Student: Which surface of the target does this nanobody cover?

Tutor: The target is a DUF4258 domain-containing protein from Chloroflexota. The binder covers the end of a helix, an arginine-bearing loop, and a strand near the C-terminus.

Student: Here are the sequences, with the nanobody numbered sequentially rather than by an antibody scheme.

Target: MVTAQAKQSIAAARRDLAFRAGCTEHEIIVAEVKAVEWPDSSLGRTESAGQRDSQPTPGYRLVLVAISREYEYHADENGRVVYCGRRRQG

Starting binder: QVQLVETGGGLVQPGGSLRLSCTASGFTFSSYQMTWYRQAPGKQRELVAVIWSDGGRTNYTDSVRGRFTISRDNTKNMVYLQMNSLKPEDTAVYYCNVDGEDSWGQGTQVTVSS

Co-folded model of the target and the binder:
Amino acid sequence: MVTAQAKQSIAAARRDLAFRAGCTEHEIIVAEVKAVEWPDSSLGRTESAGQRDSQPTPGYRLVLVAISREYEYHADENGRVVYCGRRRQG
Amino acid sequence: QVQLVETGGGLVQPGGSLRLSCTASGFTFSSYQMTWYRQAPGKQRELVAVIWSDGGRTNYTDSVRGRFTISRDNTKNMVYLQMNSLKPEDTAVYYCNVDGEDSWGQGTQVTVSS
Repeated sequence: MVTAQAKQSIAAARRDLAFRAGCTEHEIIVAEVKAVEWPDSSLGRTESAGQRDSQPTPGYRLVLVAISREYEYHADENGRVVYCGRRRQG
Repeated sequence: QVQLVETGGGLVQPGGSLRLSCTASGFTFSSYQMTWYRQAPGKQRELVAVIWSDGGRTNYTDSVRGRFTISRDNTKNMVYLQMNSLKPEDTAVYYCNVDGEDSWGQGTQVTVSS
């Protein structure tokens, strides 16, 4: 488990999700932290604006839970996070 | 396909106002929260405001709270951003988005300058 390595990225994701879900950061559960090497600085997303670096970018896939719903974030190692939406129910 | 079209940007003096509109299609609009983002040159896109699907709950970043108002019309599939008391630091391309959707519209340029 790489949770300690991802501390900065987890904190950024909690702040972002608290904003979106209308809850406090401590009400958010971290359900998954997975180390991932993204193809570039878009962190596995179709970046439409901003600068893009084509170099592989180490980071994380994060799953957070707020108000009984799972949310996905993609992150680098430096606290930059991208909100990827609610996970589909299985 | 999700499609998002932003309009209403322009050039305005400090202290002025603009109202942005976002037309959304390709998904069940009334089921999703909607967001406004902005991106200044050389900076990462940042979250500005969010509105829940029922339109009754909203949130704003500290830099715009009290000046900007997000609203929605679920019968027209529209999201709005009323921007008052505009400052030069509000200069950016503004984008709307739905629930972390990975495709984006062209955005609408807001420029606040004397």

Tutor: Every structure and outcome here is computed, not measured. Each design makes substitutions in the best binder so far and is compared with it.

Student: What does D99E+D102E do in CDR3?

Tutor: It is predicted to bind worse. Binder D99 hydrogen-bonds to target Y83 and forms a salt bridge with R86, while D102 engages target R45 and T46. Glutamate keeps the charge but reaches farther, and no reliable pose emerges, suggesting that charge alone is insufficient.

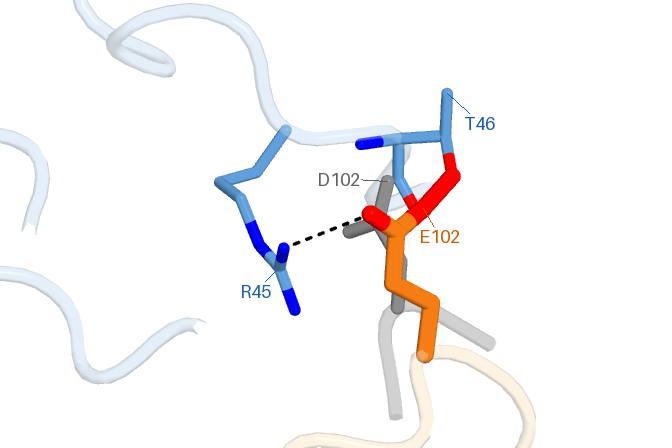
D102E beside target R45 and T46, with the old side chain gray, the new one orange and target residues blue. Throughout, dashed lines are the polar contacts of just the one model drawn; the text follows the consensus of the predictions, so the two can differ.

Student: And N59L+D99T?

Tutor: The calculation strongly disfavors it. Binder N59, in CDR2, rests against target F19 and hydrogen-bonds to its backbone. Leucine cannot make that side-chain bond, and threonine lacks D99's charge. The binder's placement becomes uncertain, and either change could be responsible.

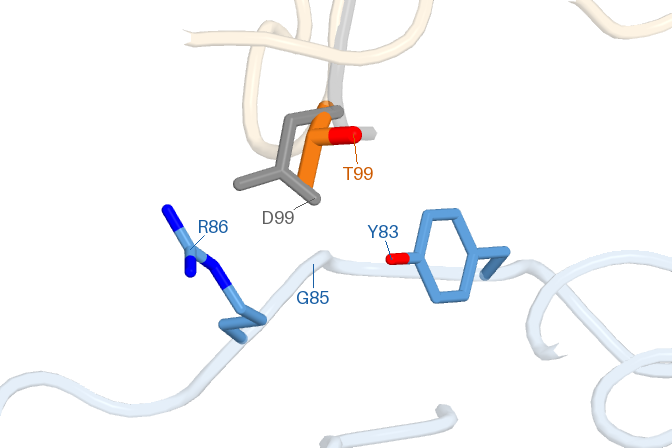
D99T overlaid on the earlier pose, near target Y83, G85 and R86.

Student: What about S31L+G100Q?

Tutor: It comes out far behind in the prediction, with no dependable pose. Binder S31, in CDR1, only grazes target R86, whereas G100 hydrogen-bonds through its backbone to target R45. Both positions gain bulk, so their effects are inseparable here.

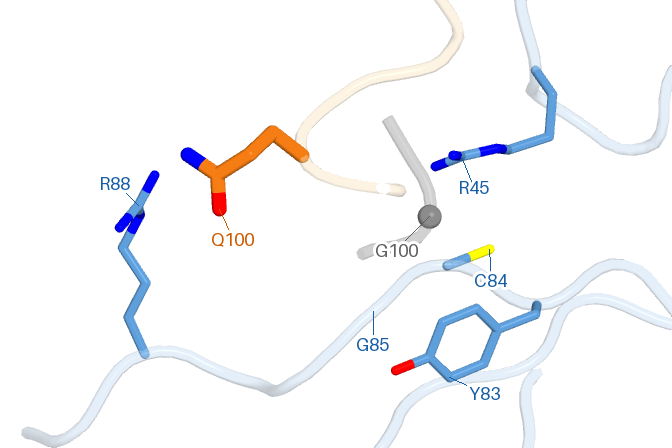
G100Q overlaid on the earlier pose, near target R45, Y83, C84, G85 and R88.

Student: Suppose we take G100S alone?

Tutor: The modelled interaction gets much weaker, and the pose is unresolved. Serine could in principle keep the backbone bond to target R45, so perhaps the site needs glycine's small size or unusual backbone freedom.

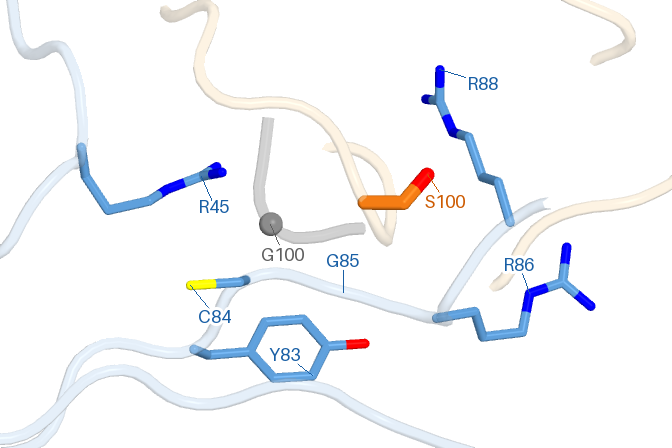
G100S among target R45, Y83, C84, G85, R86 and R88.

Student: How does N59L fare by itself?

Tutor: It is predicted to be very damaging, leaving no trustworthy pose. Leucine might suit target F19's ring, but asparagine's hydrogen bond to that residue's backbone probably matters more than added hydrophobicity.

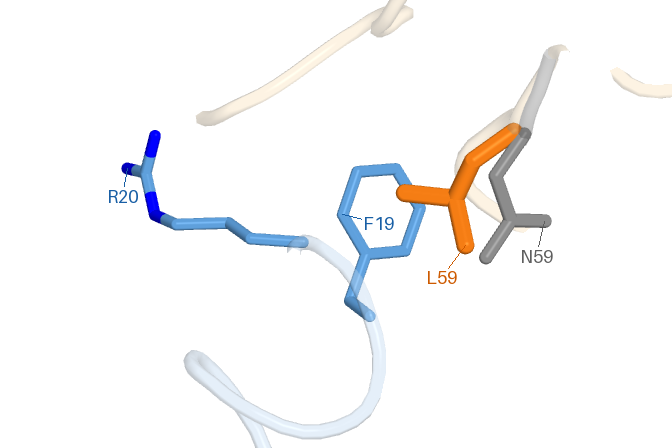
N59L overlaid on the earlier pose, near target F19 and R20.

Student: And D99L?

Tutor: This design is predicted to bind far worse and finds no settled position. Leucine resembles aspartate in shape but offers no polar partner for target Y83 or R86, which may explain the loss.

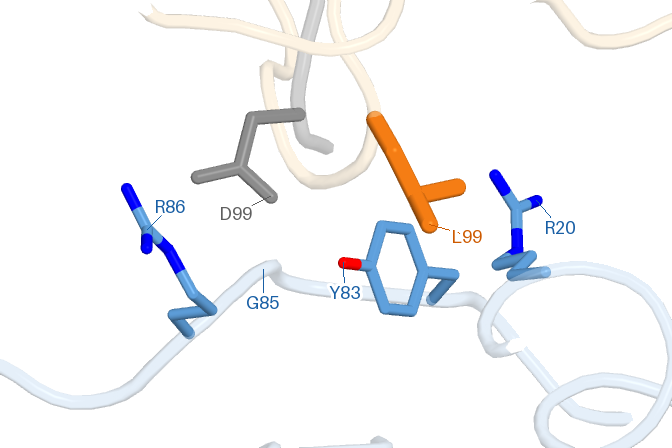
D99L overlaid on the earlier pose, near target R20, Y83, G85 and R86.

Student: What happens with G100F?

Tutor: It is heavily disfavored by the calculation. A ring replaces the glycine that bonds to target R45, and the docking becomes unreliable. As serine also fares badly, even modest bulk seems unwelcome.

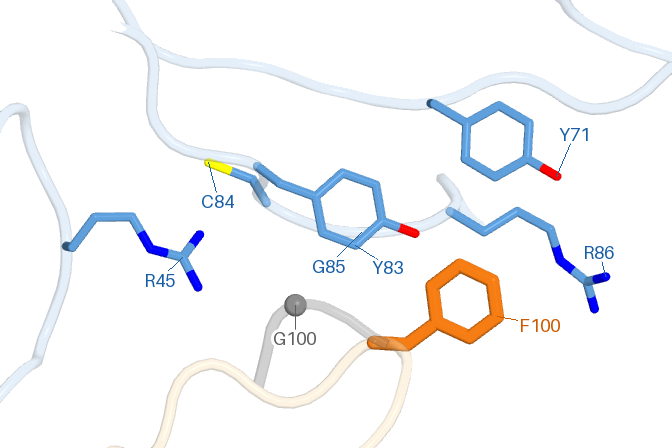
G100F among target R45, Y71, Y83, C84, G85 and R86.

Student: How about D102T?

Tutor: The prediction puts it far behind, without a convincing pose. Aspartate pairs with target R45 and hydrogen-bonds to T46's side chain and backbone. Threonine, neutral and branched, presumably cannot reproduce that arrangement.

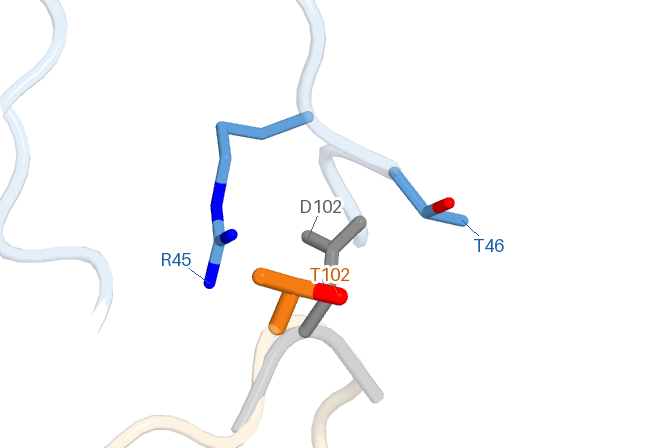
D102T overlaid on the earlier pose, near target R45 and T46.

Student: What does S31Y+N59P give?

Tutor: The modelled interaction gets weaker, and the placement is doubtful. Tyrosine enlarges a peripheral position near target R86, while proline removes the amide that bonds to target F19 and constrains the binder's backbone. Neither is isolated here.

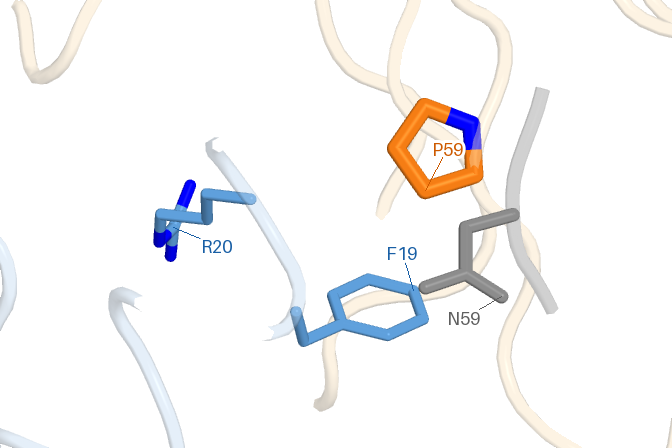
N59P beside target F19 and R20.

Student: And W52Q+D99N?

Tutor: The pair is predicted to be severely damaging. Binder W52, in CDR2, lies against target R20, A21 and G22. Glutamine gives up that broad ring, asparagine removes the charge facing target R86, and no clear pose remains.

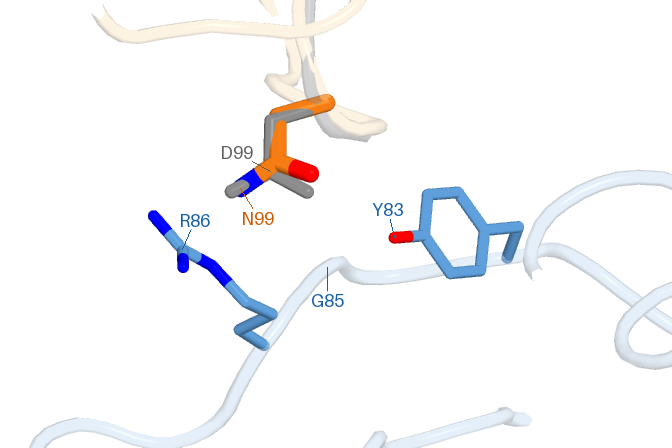
D99N overlaid on the earlier pose, near target Y83, G85 and R86.

Student: What about W52N alone?

Tutor: It is predicted to be tolerated, coming out about level. Asparagine makes no consistent target contact, but binder R57 now bonds to target R20's backbone and leans on A21 and G22, apparently compensating. The starting sequence remains the best design so far.

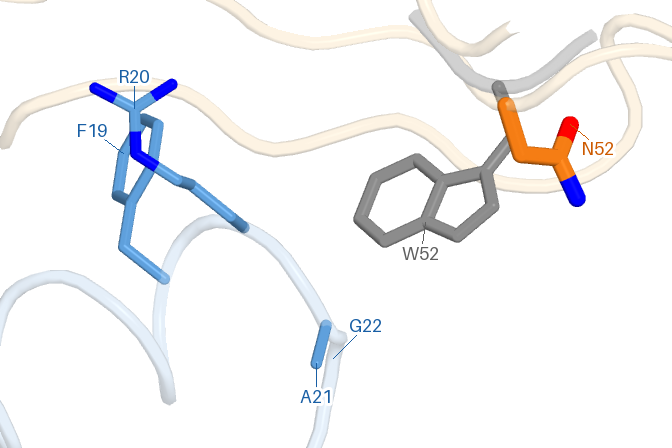
W52N near target F19, R20, A21 and G22.

Student: How does Y32K+D102S do?

Tutor: It is disfavored by the calculation, with an uncertain pose. Binder Y32 only brushes target R86. Lysine adds positive charge near that arginine, while serine removes the negative charge beside target R45; either could hurt.

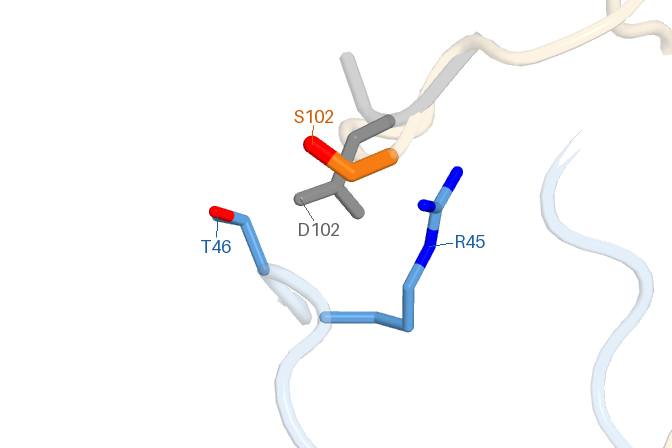
D102S beside target R45 and T46.

Student: And V50L+E101Q?

Tutor: This is predicted to bind better and becomes the best design so far. In CDR2, leucine extends position 50's contact from target F19 to R20. In CDR3, glutamine, like the glutamate before it, only skims target R45, and now C84 too. Binder Q39, Q44 and W52 gain hydrogen bonds to target S48, R80 and R20's backbone, respectively, though L47 and W52 lose some packing. Neither substitution can take sole credit.

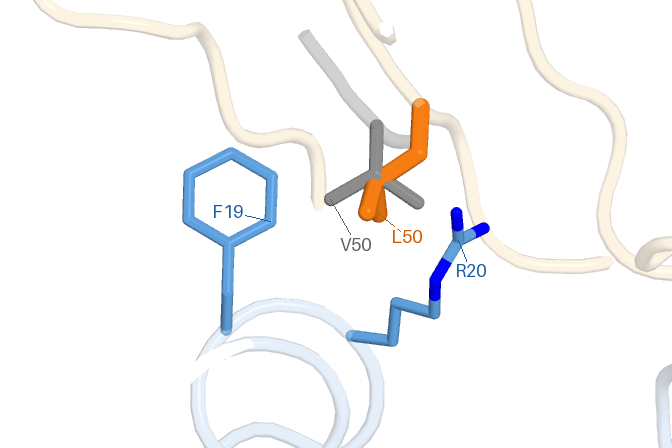
V50L beside target F19 and R20.

Student: From there, what does R57L+D99N do?

Tutor: The modelled interaction gets much weaker, with no credible pose. Binder R57, in CDR2, now bonds to target F19's backbone and touches G22, while D99 bonds to and rests on target Y83. Leucine's side chain cannot hydrogen-bond and asparagine is uncharged, but their shares are unclear.

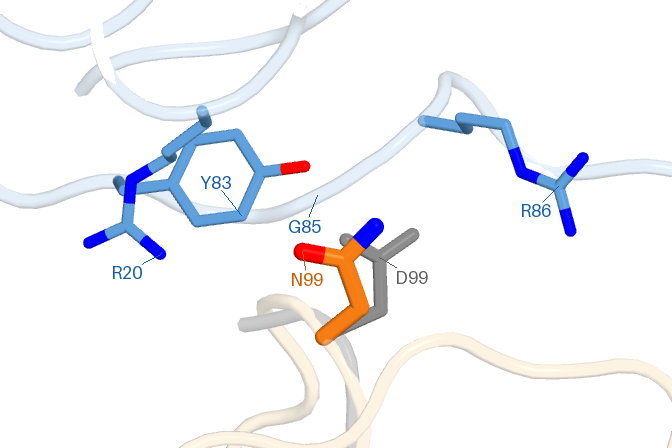
D99N overlaid on the earlier pose, near target R20, Y83, G85 and R86.

Student: What about L50V+R57Y?

Tutor: It comes out ahead in the prediction and is carried forward, along with E101Q. Tyrosine keeps arginine's contacts with target F19's backbone and G22. The restored valine touches F19 but not R20, while binder L47 and T61 regain packing on target R20 and F19, respectively. Leucine at 50 is thus dispensable here, though tyrosine's own contribution is not isolated.

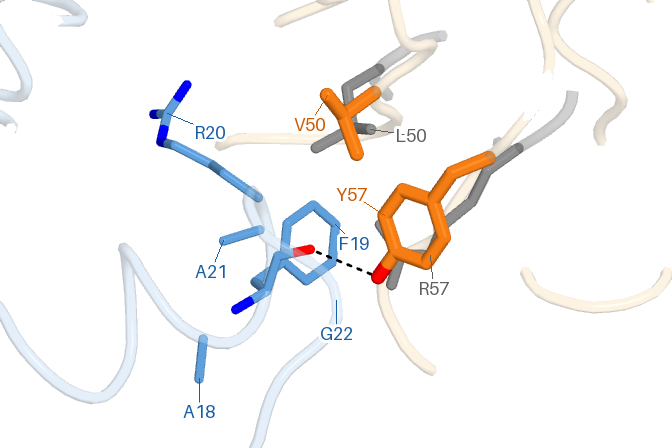
R57Y and L50V near target A18, F19, R20, A21 and G22.

Student: And T35A, in CDR1?

Tutor: It is predicted to be advantageous, giving a new best design so far. Threonine only grazes target R20, and alanine makes no lasting contact. However, binder Q33 now bonds to R20's backbone and V50 packs against that arginine, so the smaller side chain may let its neighbors settle closer.

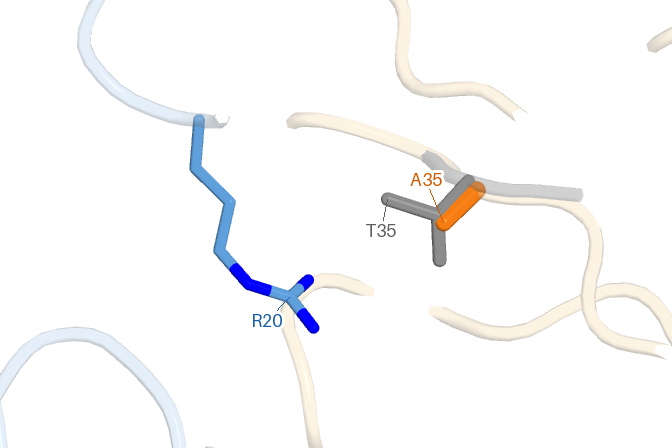
T35A near target R20.

Student: What does D102T do in this background?

Tutor: It is predicted to bind much worse. Threonine still touches target R45 but loses the packing and hydrogen bonds to T46, and binder Q39 loses its bond to target S48. Aspartate has no salt bridge here, which suggests that its hold on T46 is important.

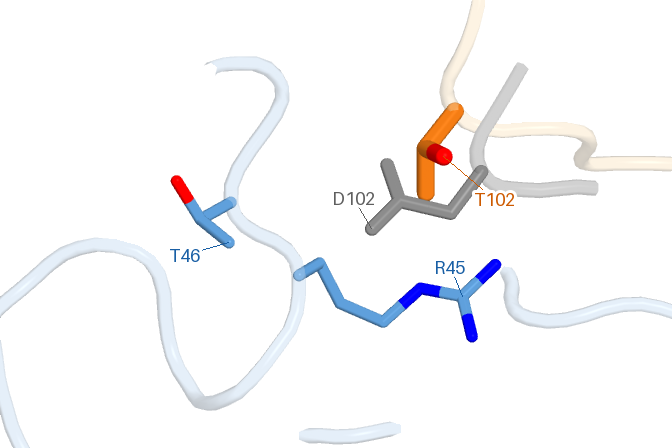
D102T beside target R45 and T46.

Student: And Y57V+G100R?

Tutor: The calculation strongly disfavors it and cannot place the binder with confidence. Valine lacks the hydroxyl available for bonding to target F19's backbone, and arginine brings bulk and like charge toward target R45. Either may contribute.

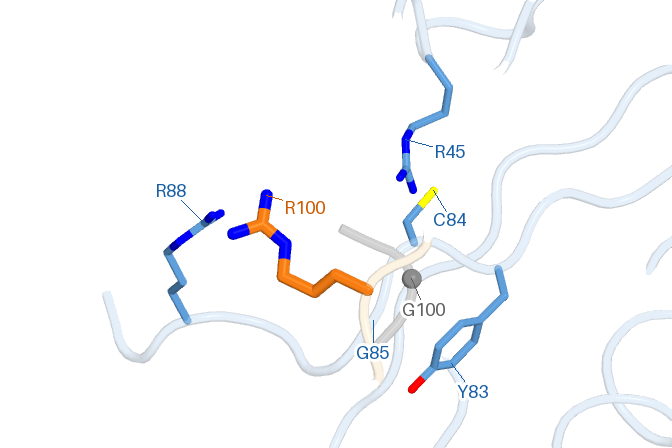
G100R near target R45, Y83, C84, G85 and R88.

Student: Which design is best overall?

Tutor: The one carrying T35A+R57Y+E101Q. It is predicted to bind far better than the start, with a confidently modelled interface.

Final binder: QVQLVETGGGLVQPGGSLRLSCTASGFTFSSYQMAWYRQAPGKQRELVAVIWSDGGYTNYTDSVRGRFTISRDNTKNMVYLQMNSLKPEDTAVYYCNVDGQDSWGQGTQVTVSS

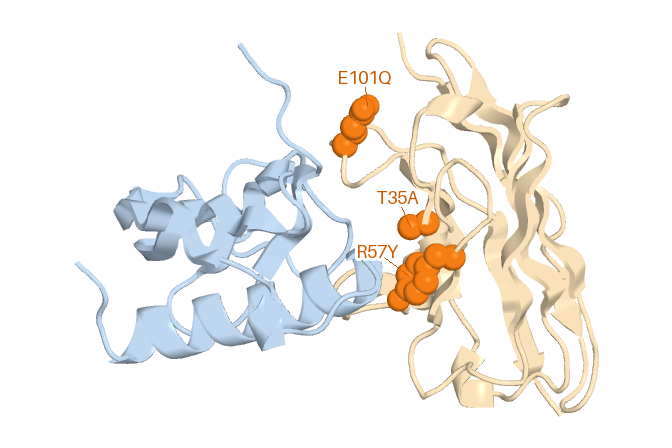
The final complex, with the target pale blue, the binder pale orange and side chains differing from the start as orange spheres.

Student: So what does this target want from a binder?

Tutor: Around target F19 and R20, the predictions favor packing from binder L47, V50 and T61, with hydrogen bonds from Q33, Y37, Y57 and N59. Asparagine at 59 and small alanine at 35 have support from single substitutions, whereas W52 can give way to asparagine in the starting design. Framework Q39 and Q44 add polar contacts to target S48 and R80.

In CDR3, the predictions favor aspartate at 99 for target Y83 and R86, glycine at 100 against R45, and aspartate at 102 for T46. Neutral Q101 accompanies the gains but is never tried alone. The changes to avoid are adding a side chain at 100, trading the hydrogen-bonding groups at 59 or 99 for hydrophobic ones, and giving up the carboxylate at 102.